# Antibody Fv mutations at the interface with UPF0235 protein EYM_04550

The target was UPF0235 protein EYM_04550 from Ignicoccus.

Target sequence: MEELVKVCVKPNSAKSEVVGWEGDCLVVRVDAPPERGKANKELIKLLKKYFKAKDIEIVKGATSKVKLIRVVK

Starting Fv, numbered sequentially along each chain: VH: QVQLQQSGAEVKKPGESLKISCEASGYDVTDFYIGWVRQMPGKGLEWMGIIYLENSDTRYSPPFQGQVTITADRSITTAYLEWSSLKASDTAMYYCARQDRRSFSRDYNPWGQGTLVTVSS VL: DIQMTQSPDSLAVSLGERATINCESSQTLLDSEFDIYFLAWYQQKPGQPPKLLISWADRRRSGVPDRFSGSGSGTSFTLTISSLQAEDVAVYYCQQTVSLPRTFGQGTRLEIK

Folding the sequences together gives this model.
């Protein structure tokens, strides 16, 4: 199953966790600085576990706190 | 498991009322909308309207506004399409389809199997 | 309301050949926040409900064969079947998902030549 999900990232958090849905956005805390690459790698790992996904891809918003994510299960 | 199960085919006469159903088993009512689509014999797909089962918020395509009623019973995760007085021109296949509220695509997946409504004198 | 017009209304293509179906919208289907297009493609085989093939103009859904691809931008979109199979005989519909009311193209009937 493949789906596109809007994700809203909160960087510099005490721990990495999926907070939950607020409207159409999945809110996620990331224990990493907002600098590109680091937060995105942590986000991909977290979402892969959360969705039990075969693949997670940032489709749009790689440099933005609001991202469009492709989830392949 | 996500499924849409529609009520069975109907044969009616003009002027009769009708209410057909779409049961969305395996879904949380807060997570989706149900859309209704008409397909007249040999014709294309026509979007009729959409309902959020959780609160019955409903939107219609203009040609169908006031011509049909879309309702829901959230306690059994079911949407309905209702006519107060059928016409022969209402003869068609009627599909329900799910729009996932959490998906940013806003398209329909899955679709129900369809309910054939035949209205003849 | 956004009008959706498909072309051709029907086409016949030989097995293994490329089939191309066009869809034109009366207004842009762009989401400016993410630079993506709210355009879906459906396949409807005889006696069956429609099946979602492609979302976002170009994203193939799970279980859809690799020979199906979508492309386009603005108001002009294309569904391509790179090597037609017998099982691909169907009517194909585009749908805009930008705004309510949702609207479908009139459909394109695809047959084996």

All structures and effects on binding described here were computed from a model of the interface, and none was measured.

## The CDR loops

The first mutation, light-chain Ser62→Thr in CDR-L2, probably made no real difference to predicted affinity. Neither the starting design nor the mutant settled into a reliable position on the target, so the added methyl group could not be tied to any contact. The starting design remained the parent sequence, the best so far and the basis of the next mutant.

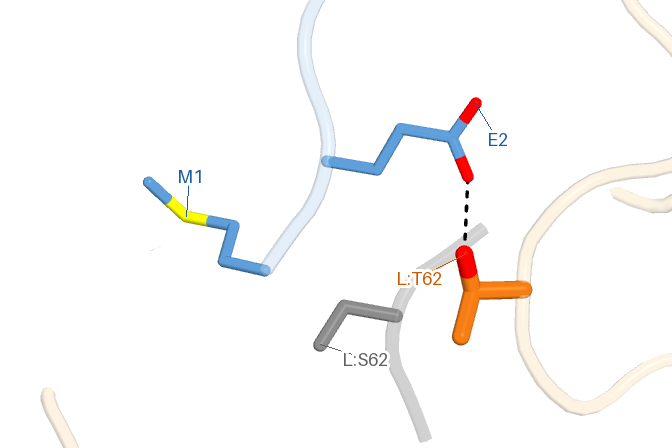
Light-chain Ser62→Thr beside target Met1 and Glu2, with the old side chain in gray, the new one in orange and target residues in blue. These views use one predicted model apiece and draw its polar contacts as dashes; the discussion ignores those that don't recur across predictions.

With heavy-chain Ser103→Arg in CDR-H3 and light-chain Ile36→Asp in CDR-L1, the predicted hold on the target was weaker. Both mutations introduced a charge, but the docking was still uncertain and no contact explained the decline. The pair was dropped.

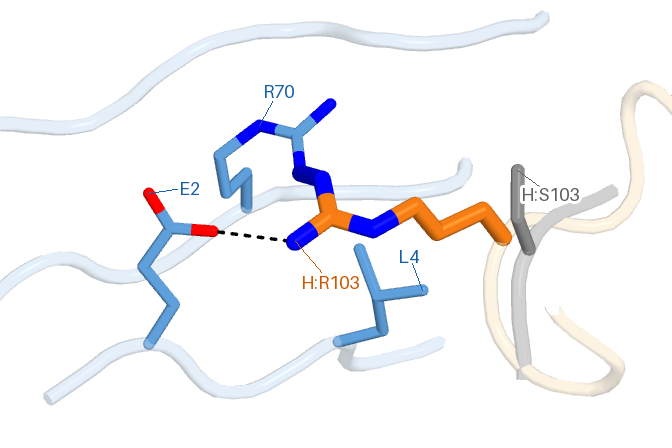
Heavy-chain Ser103→Arg near target Glu2, Leu4 and Arg70, with the old binder laid onto the new pose.

The complex bearing light-chain Arg60→Lys in CDR-L2 was predicted to be about as tight as that of the parent sequence. Lysine preserved the positive charge and made no consistent contact with the target. Arg60 was retained.

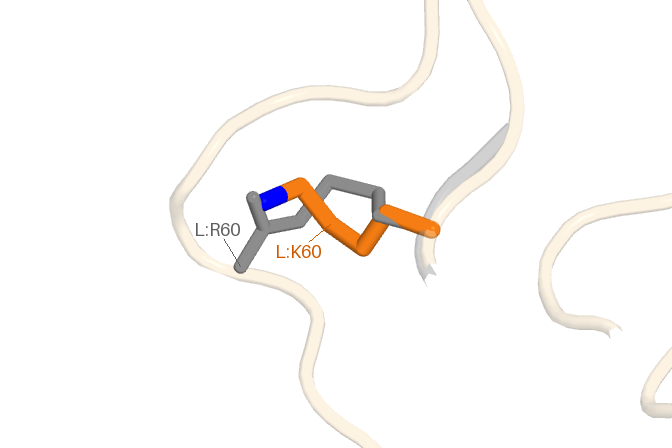
Light-chain Arg60→Lys, with the old binder laid onto the new pose and no target residue close enough to draw.

Heavy-chain Arg102→Tyr in CDR-H3, together with light-chain Ser62→Ile, gave a large predicted improvement. A defined pose emerged in which heavy-chain Tyr102 packed against target Trp21. Light-chain Ile62 lay against target Glu2 and Val72 and hydrogen-bonded to Glu2 through its own backbone. An aromatic ring beside tryptophan and a branched hydrocarbon beside valine plausibly buried nonpolar surface, although this mutant could not apportion the gain. It became the parent sequence.

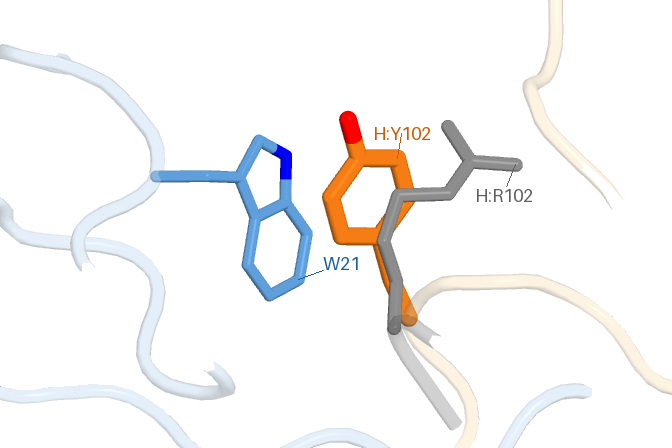
Heavy-chain Arg102→Tyr beside target Trp21.

## CDR-H3, CDR-L2 and the target's N-terminal strand

With heavy-chain Arg98→Lys in CDR-H3, modelled engagement with the target faded. Arg98 had formed a salt bridge with target Glu3, whereas lysine found no stable partner. Heavy-chain Asp100 also lost its packing on target Glu3, and heavy-chain Phe104 lost target Val5 and Asp24. Charge alone was apparently insufficient, and arginine's longer reach may have helped seat the loop. Arg98 stayed.

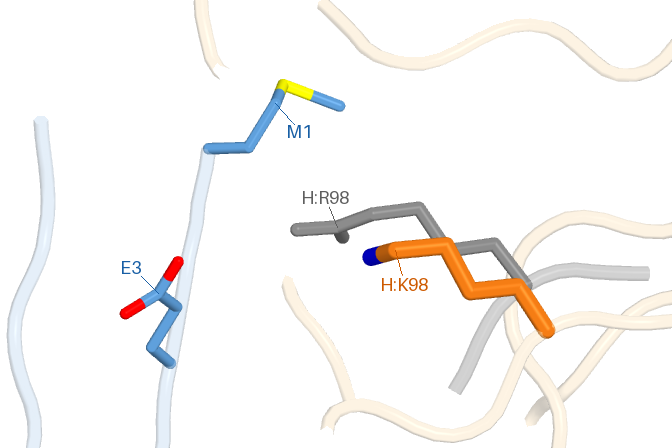
Heavy-chain Arg98→Lys near target Met1 and Glu3.

Combining heavy-chain Ser103→His with light-chain Ile62→Met probably brought a large loss in predicted affinity. Ser103 had only grazed target Glu3 and Leu4, while Ile62 had rested on target Glu2 and Val72. The mutant had no dependable pose, so neither the bulkier histidine nor the more flexible methionine could be singled out. Both were discarded.

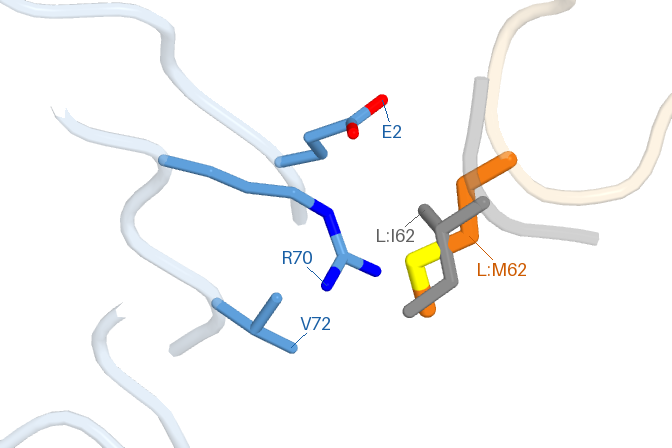
Light-chain Ile62→Met near target Glu2, Arg70 and Val72.

In the light-chain Ile62→Ser mutant, a reversion to the starting residue, the predicted grip was weaker. Serine kept the backbone hydrogen bond and the packing with target Glu2 but no longer reached target Val72. This isolated a contribution from the isoleucine side chain, most likely hydrophobic contact with that valine. Ile62 was kept.

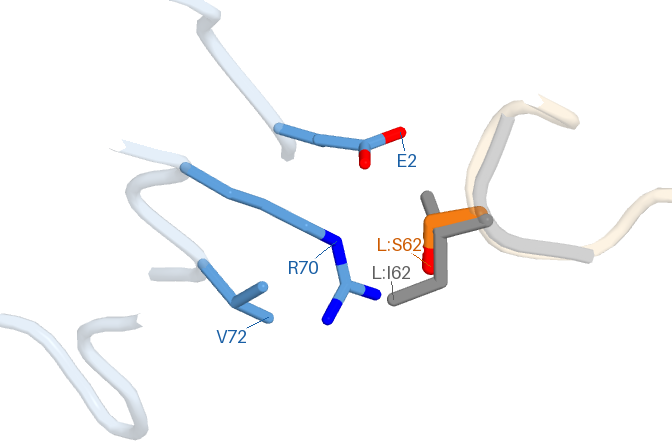
Light-chain Ile62→Ser near target Glu2, Arg70 and Val72.

## The light-chain face and neighboring CDR-H3 residues

The complex carrying light-chain Asp35→Lys in CDR-L1 and light-chain Ser55→Gly in the framework was predicted to be looser than that of the parent sequence. Asp35 had brushed target Lys60 and Ser55 had brushed target Leu4, and neither replacement held a contact. Heavy-chain Ser103 gained a hydrogen bond to target Glu3, but heavy-chain Phe104 lost target Val5 and Asp24, and heavy-chain Ser105 lost target Leu4. Repulsion between lysines or a more mobile glycine backbone could have shifted the fit. Neither mutation was adopted.

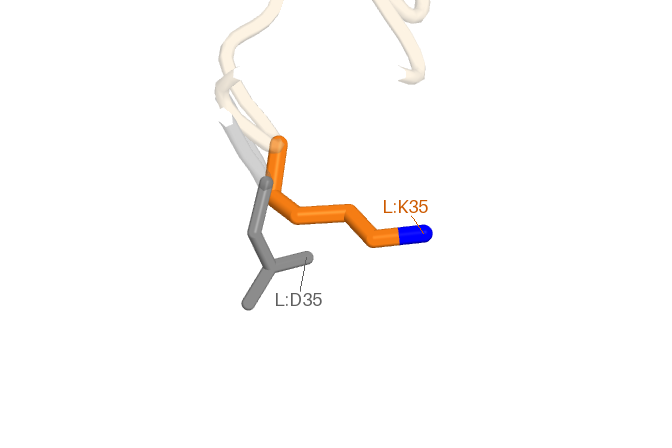
Light-chain Asp35→Lys, with no target residue close enough to draw.

Light-chain Ile36→Phe with light-chain Arg59→Tyr in CDR-L2 was a major predicted setback. Ile36 had packed on target Lys60 and Leu68. Arg59 had lain against target Leu4 and Val59 and formed a salt bridge with target Glu57, while sitting near the like-charged target Arg70. The mutant lost its defined pose, perhaps because one or both rigid rings crowded these sites, and it was rejected.

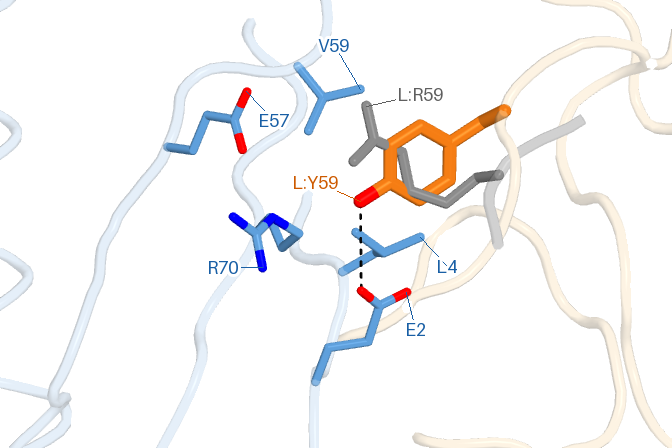
Light-chain Arg59→Tyr among target Glu2, Leu4, Glu57, Val59 and Arg70.

With heavy-chain Arg106→Ile in CDR-H3, predicted engagement fell sharply and the docking became unreliable. Arg106 had made only marginal contact with Asp24, in a target loop, which hardly explained so large an effect. The arginine may have offered favorable charge near that acid or supported the shape of CDR-H3. It was retained.

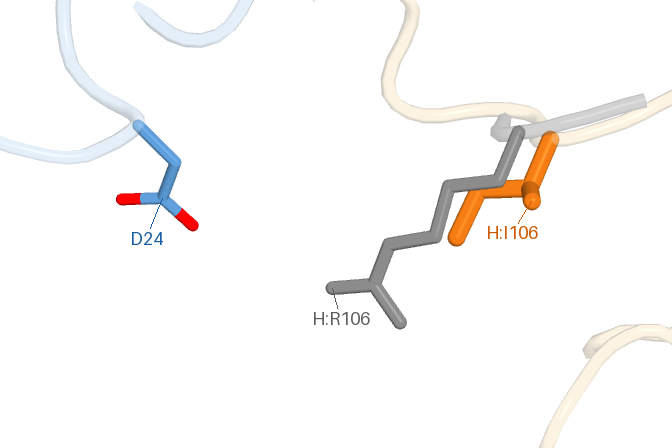
Heavy-chain Arg106→Ile near target Asp24.

Heavy-chain Phe104→Tyr in CDR-H3, paired with light-chain Glu33→Tyr in CDR-L1, probably left predicted affinity about the same. Tyr104 reproduced the main-chain hydrogen bond with target Leu4 and the packing on target Val5, Lys6, Asp24 and Leu68, suggesting room for the hydroxyl. Light-chain position 33 exchanged a salt bridge with target Lys6 for packing on target Val66, possibly an even trade. The parent sequence was unchanged.

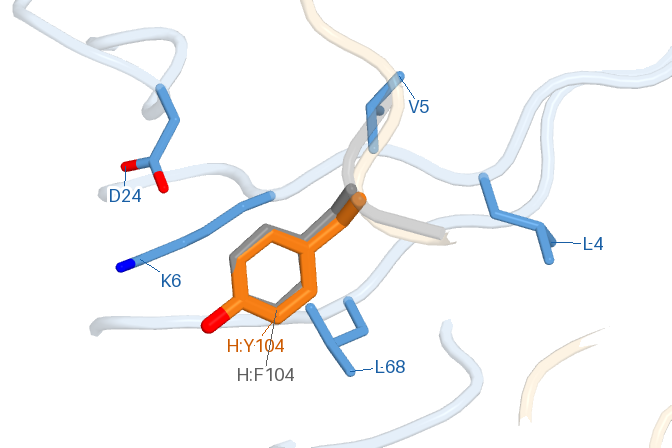
Heavy-chain Phe104→Tyr among target Leu4, Val5, Lys6, Asp24 and Leu68.

## The patch around target Val66 and Leu68 and its surroundings

With heavy-chain Ser103→Arg and light-chain Phe34→Glu in CDR-L1, the modelled hold was far weaker, and no clear pose survived. Phe34 had covered target Lys6, Val66, Lys67 and Leu68. Despite the lysines, this patch offered much hydrocarbon surface, probably a poor setting for a carboxylate. Arg103 had also appeared in an earlier unfavorable pair, so either mutation could have been responsible. Both were set aside.

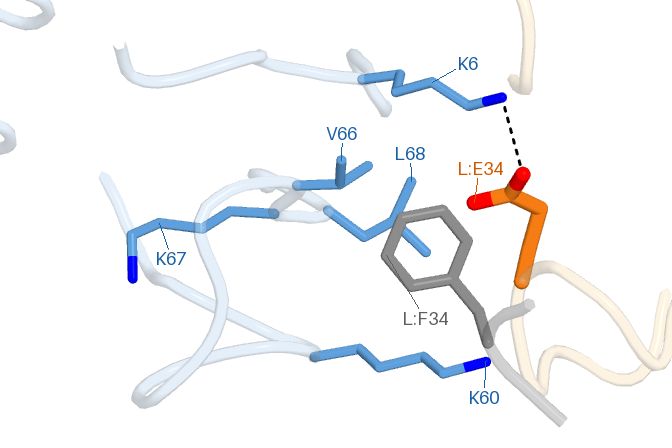
Light-chain Phe34→Glu near target Lys6, Lys60, Val66, Lys67 and Leu68.

The complex bearing heavy-chain Ser103→Asp and light-chain Phe34→Met was predicted to be tighter than that of the parent sequence. Where serine had made glancing contact, Asp103 packed on target Leu4 and hydrogen-bonded to its backbone, a role suited to a short hydrogen-bond acceptor. Met34 covered the same target residues as phenylalanine, and light-chain Asp35 gained a backbone hydrogen bond to target Lys60. The improvement came despite the loss of the salt bridge between heavy-chain Arg98 and target Glu3, and of packing by heavy-chain Phe104 on target Val5 and heavy-chain Ser105 on target Leu4. Both mutations entered the parent sequence.

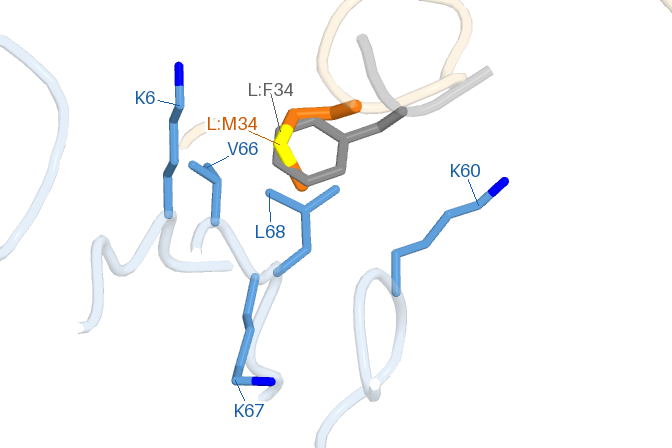
Light-chain Phe34→Met near target Lys6, Lys60, Val66, Lys67 and Leu68.

Light-chain Arg59→Leu was a predicted improvement. In this parent sequence, Arg59 packed on target Leu4 and Val59 and remained close to target Arg70, but no longer bridged to target Glu57. Leucine kept the nonpolar contacts and packed against Arg70 as well, and light-chain Ile62 regained contact with target Val72. Removing charge repulsion with a compact aliphatic side chain was the likely benefit. Leu59 was carried forward.

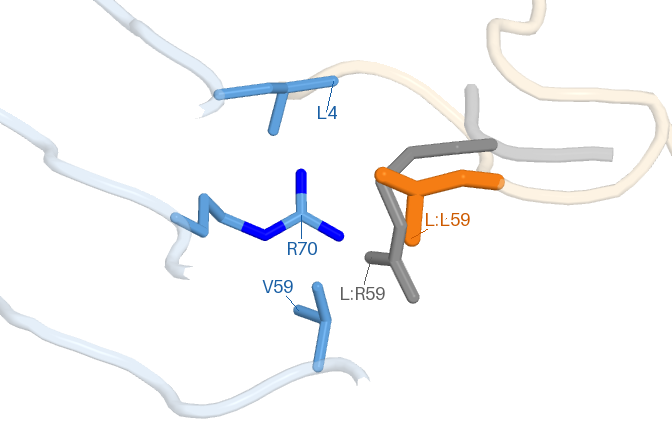
Light-chain Arg59→Leu beside target Leu4, Val59 and Arg70.

With the reversion light-chain Met34→Phe, predicted engagement weakened. Both side chains touched target Lys6, Val66, Lys67 and Leu68, so the contacts did not explain the difference. Flexible methionine may have fitted the patch more closely than a rigid ring. This comparison supported Met34 in its own right, and it was kept.

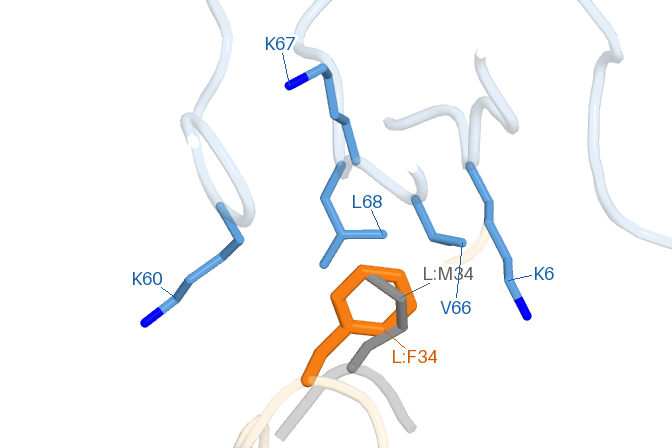
Light-chain Met34→Phe near target Lys6, Lys60, Val66, Lys67 and Leu68.

## What the predictions favored for this target

The best design carried heavy-chain Arg102→Tyr and Ser103→Asp with light-chain Phe34→Met, Arg59→Leu and Ser62→Ile. It had a confidently modelled interface and was predicted to bind far better than the starting Fv.

Final sequence: VH: QVQLQQSGAEVKKPGESLKISCEASGYDVTDFYIGWVRQMPGKGLEWMGIIYLENSDTRYSPPFQGQVTITADRSITTAYLEWSSLKASDTAMYYCARQDRYDFSRDYNPWGQGTLVTVSS VL: DIQMTQSPDSLAVSLGERATINCESSQTLLDSEMDIYFLAWYQQKPGQPPKLLISWADLRRIGVPDRFSGSGSGTSFTLTISSLQAEDVAVYYCQQTVSLPRTFGQGTRLEIK

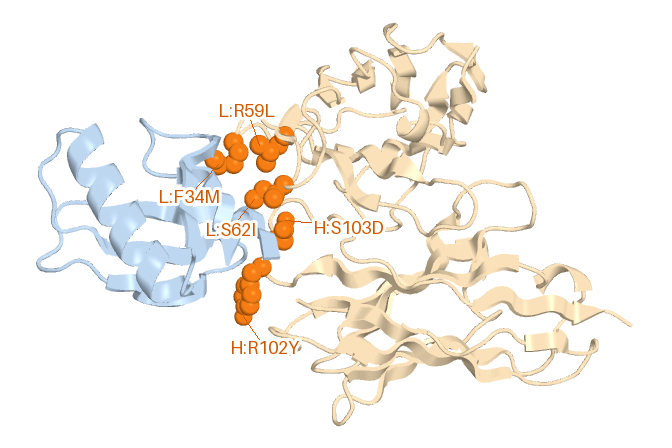
The final complex, with the target in pale blue, the binder in pale orange and side chains that differ from the start as orange spheres.

The predictions favored nonpolar coverage of the target's strands, combined with hydrogen bonds to the backbone of its N-terminal strand. In the heavy chain, this meant aromatic Tyr102 against target Trp21, short Asp103 at the backbone of target Leu4, and Phe or Tyr at position 104, bonding to that same backbone and covering target Lys6 and Leu68. The individual contribution of Asp103 was never isolated.

In the light chain, the clearest preferences were for nonaromatic hydrophobic side chains: Met34 on the target's Val66 and Leu68 patch, Leu59 among target Leu4, Val59 and Arg70, and Ile62 against target Val72. Light-chain Ile36 and Trp56 added packing on target Leu68. Light-chain Glu33 and Arg61 formed salt bridges with target Lys6 and Glu2, respectively, and the backbone of light-chain Arg60 hydrogen-bonded to target Arg70.

Single mutations argued against replacing heavy-chain Arg98 with lysine or Arg106 with isoleucine, shrinking light-chain Ile62 to serine, or keeping the positive charge of light-chain Arg59 beside target Arg70. With less certainty, because they were tested only in pairs, the predictions also disfavored Arg or His at heavy-chain position 103, acids at light-chain positions 34 and 36, lysine at light-chain position 35, and aromatic rings at light-chain positions 36 and 59.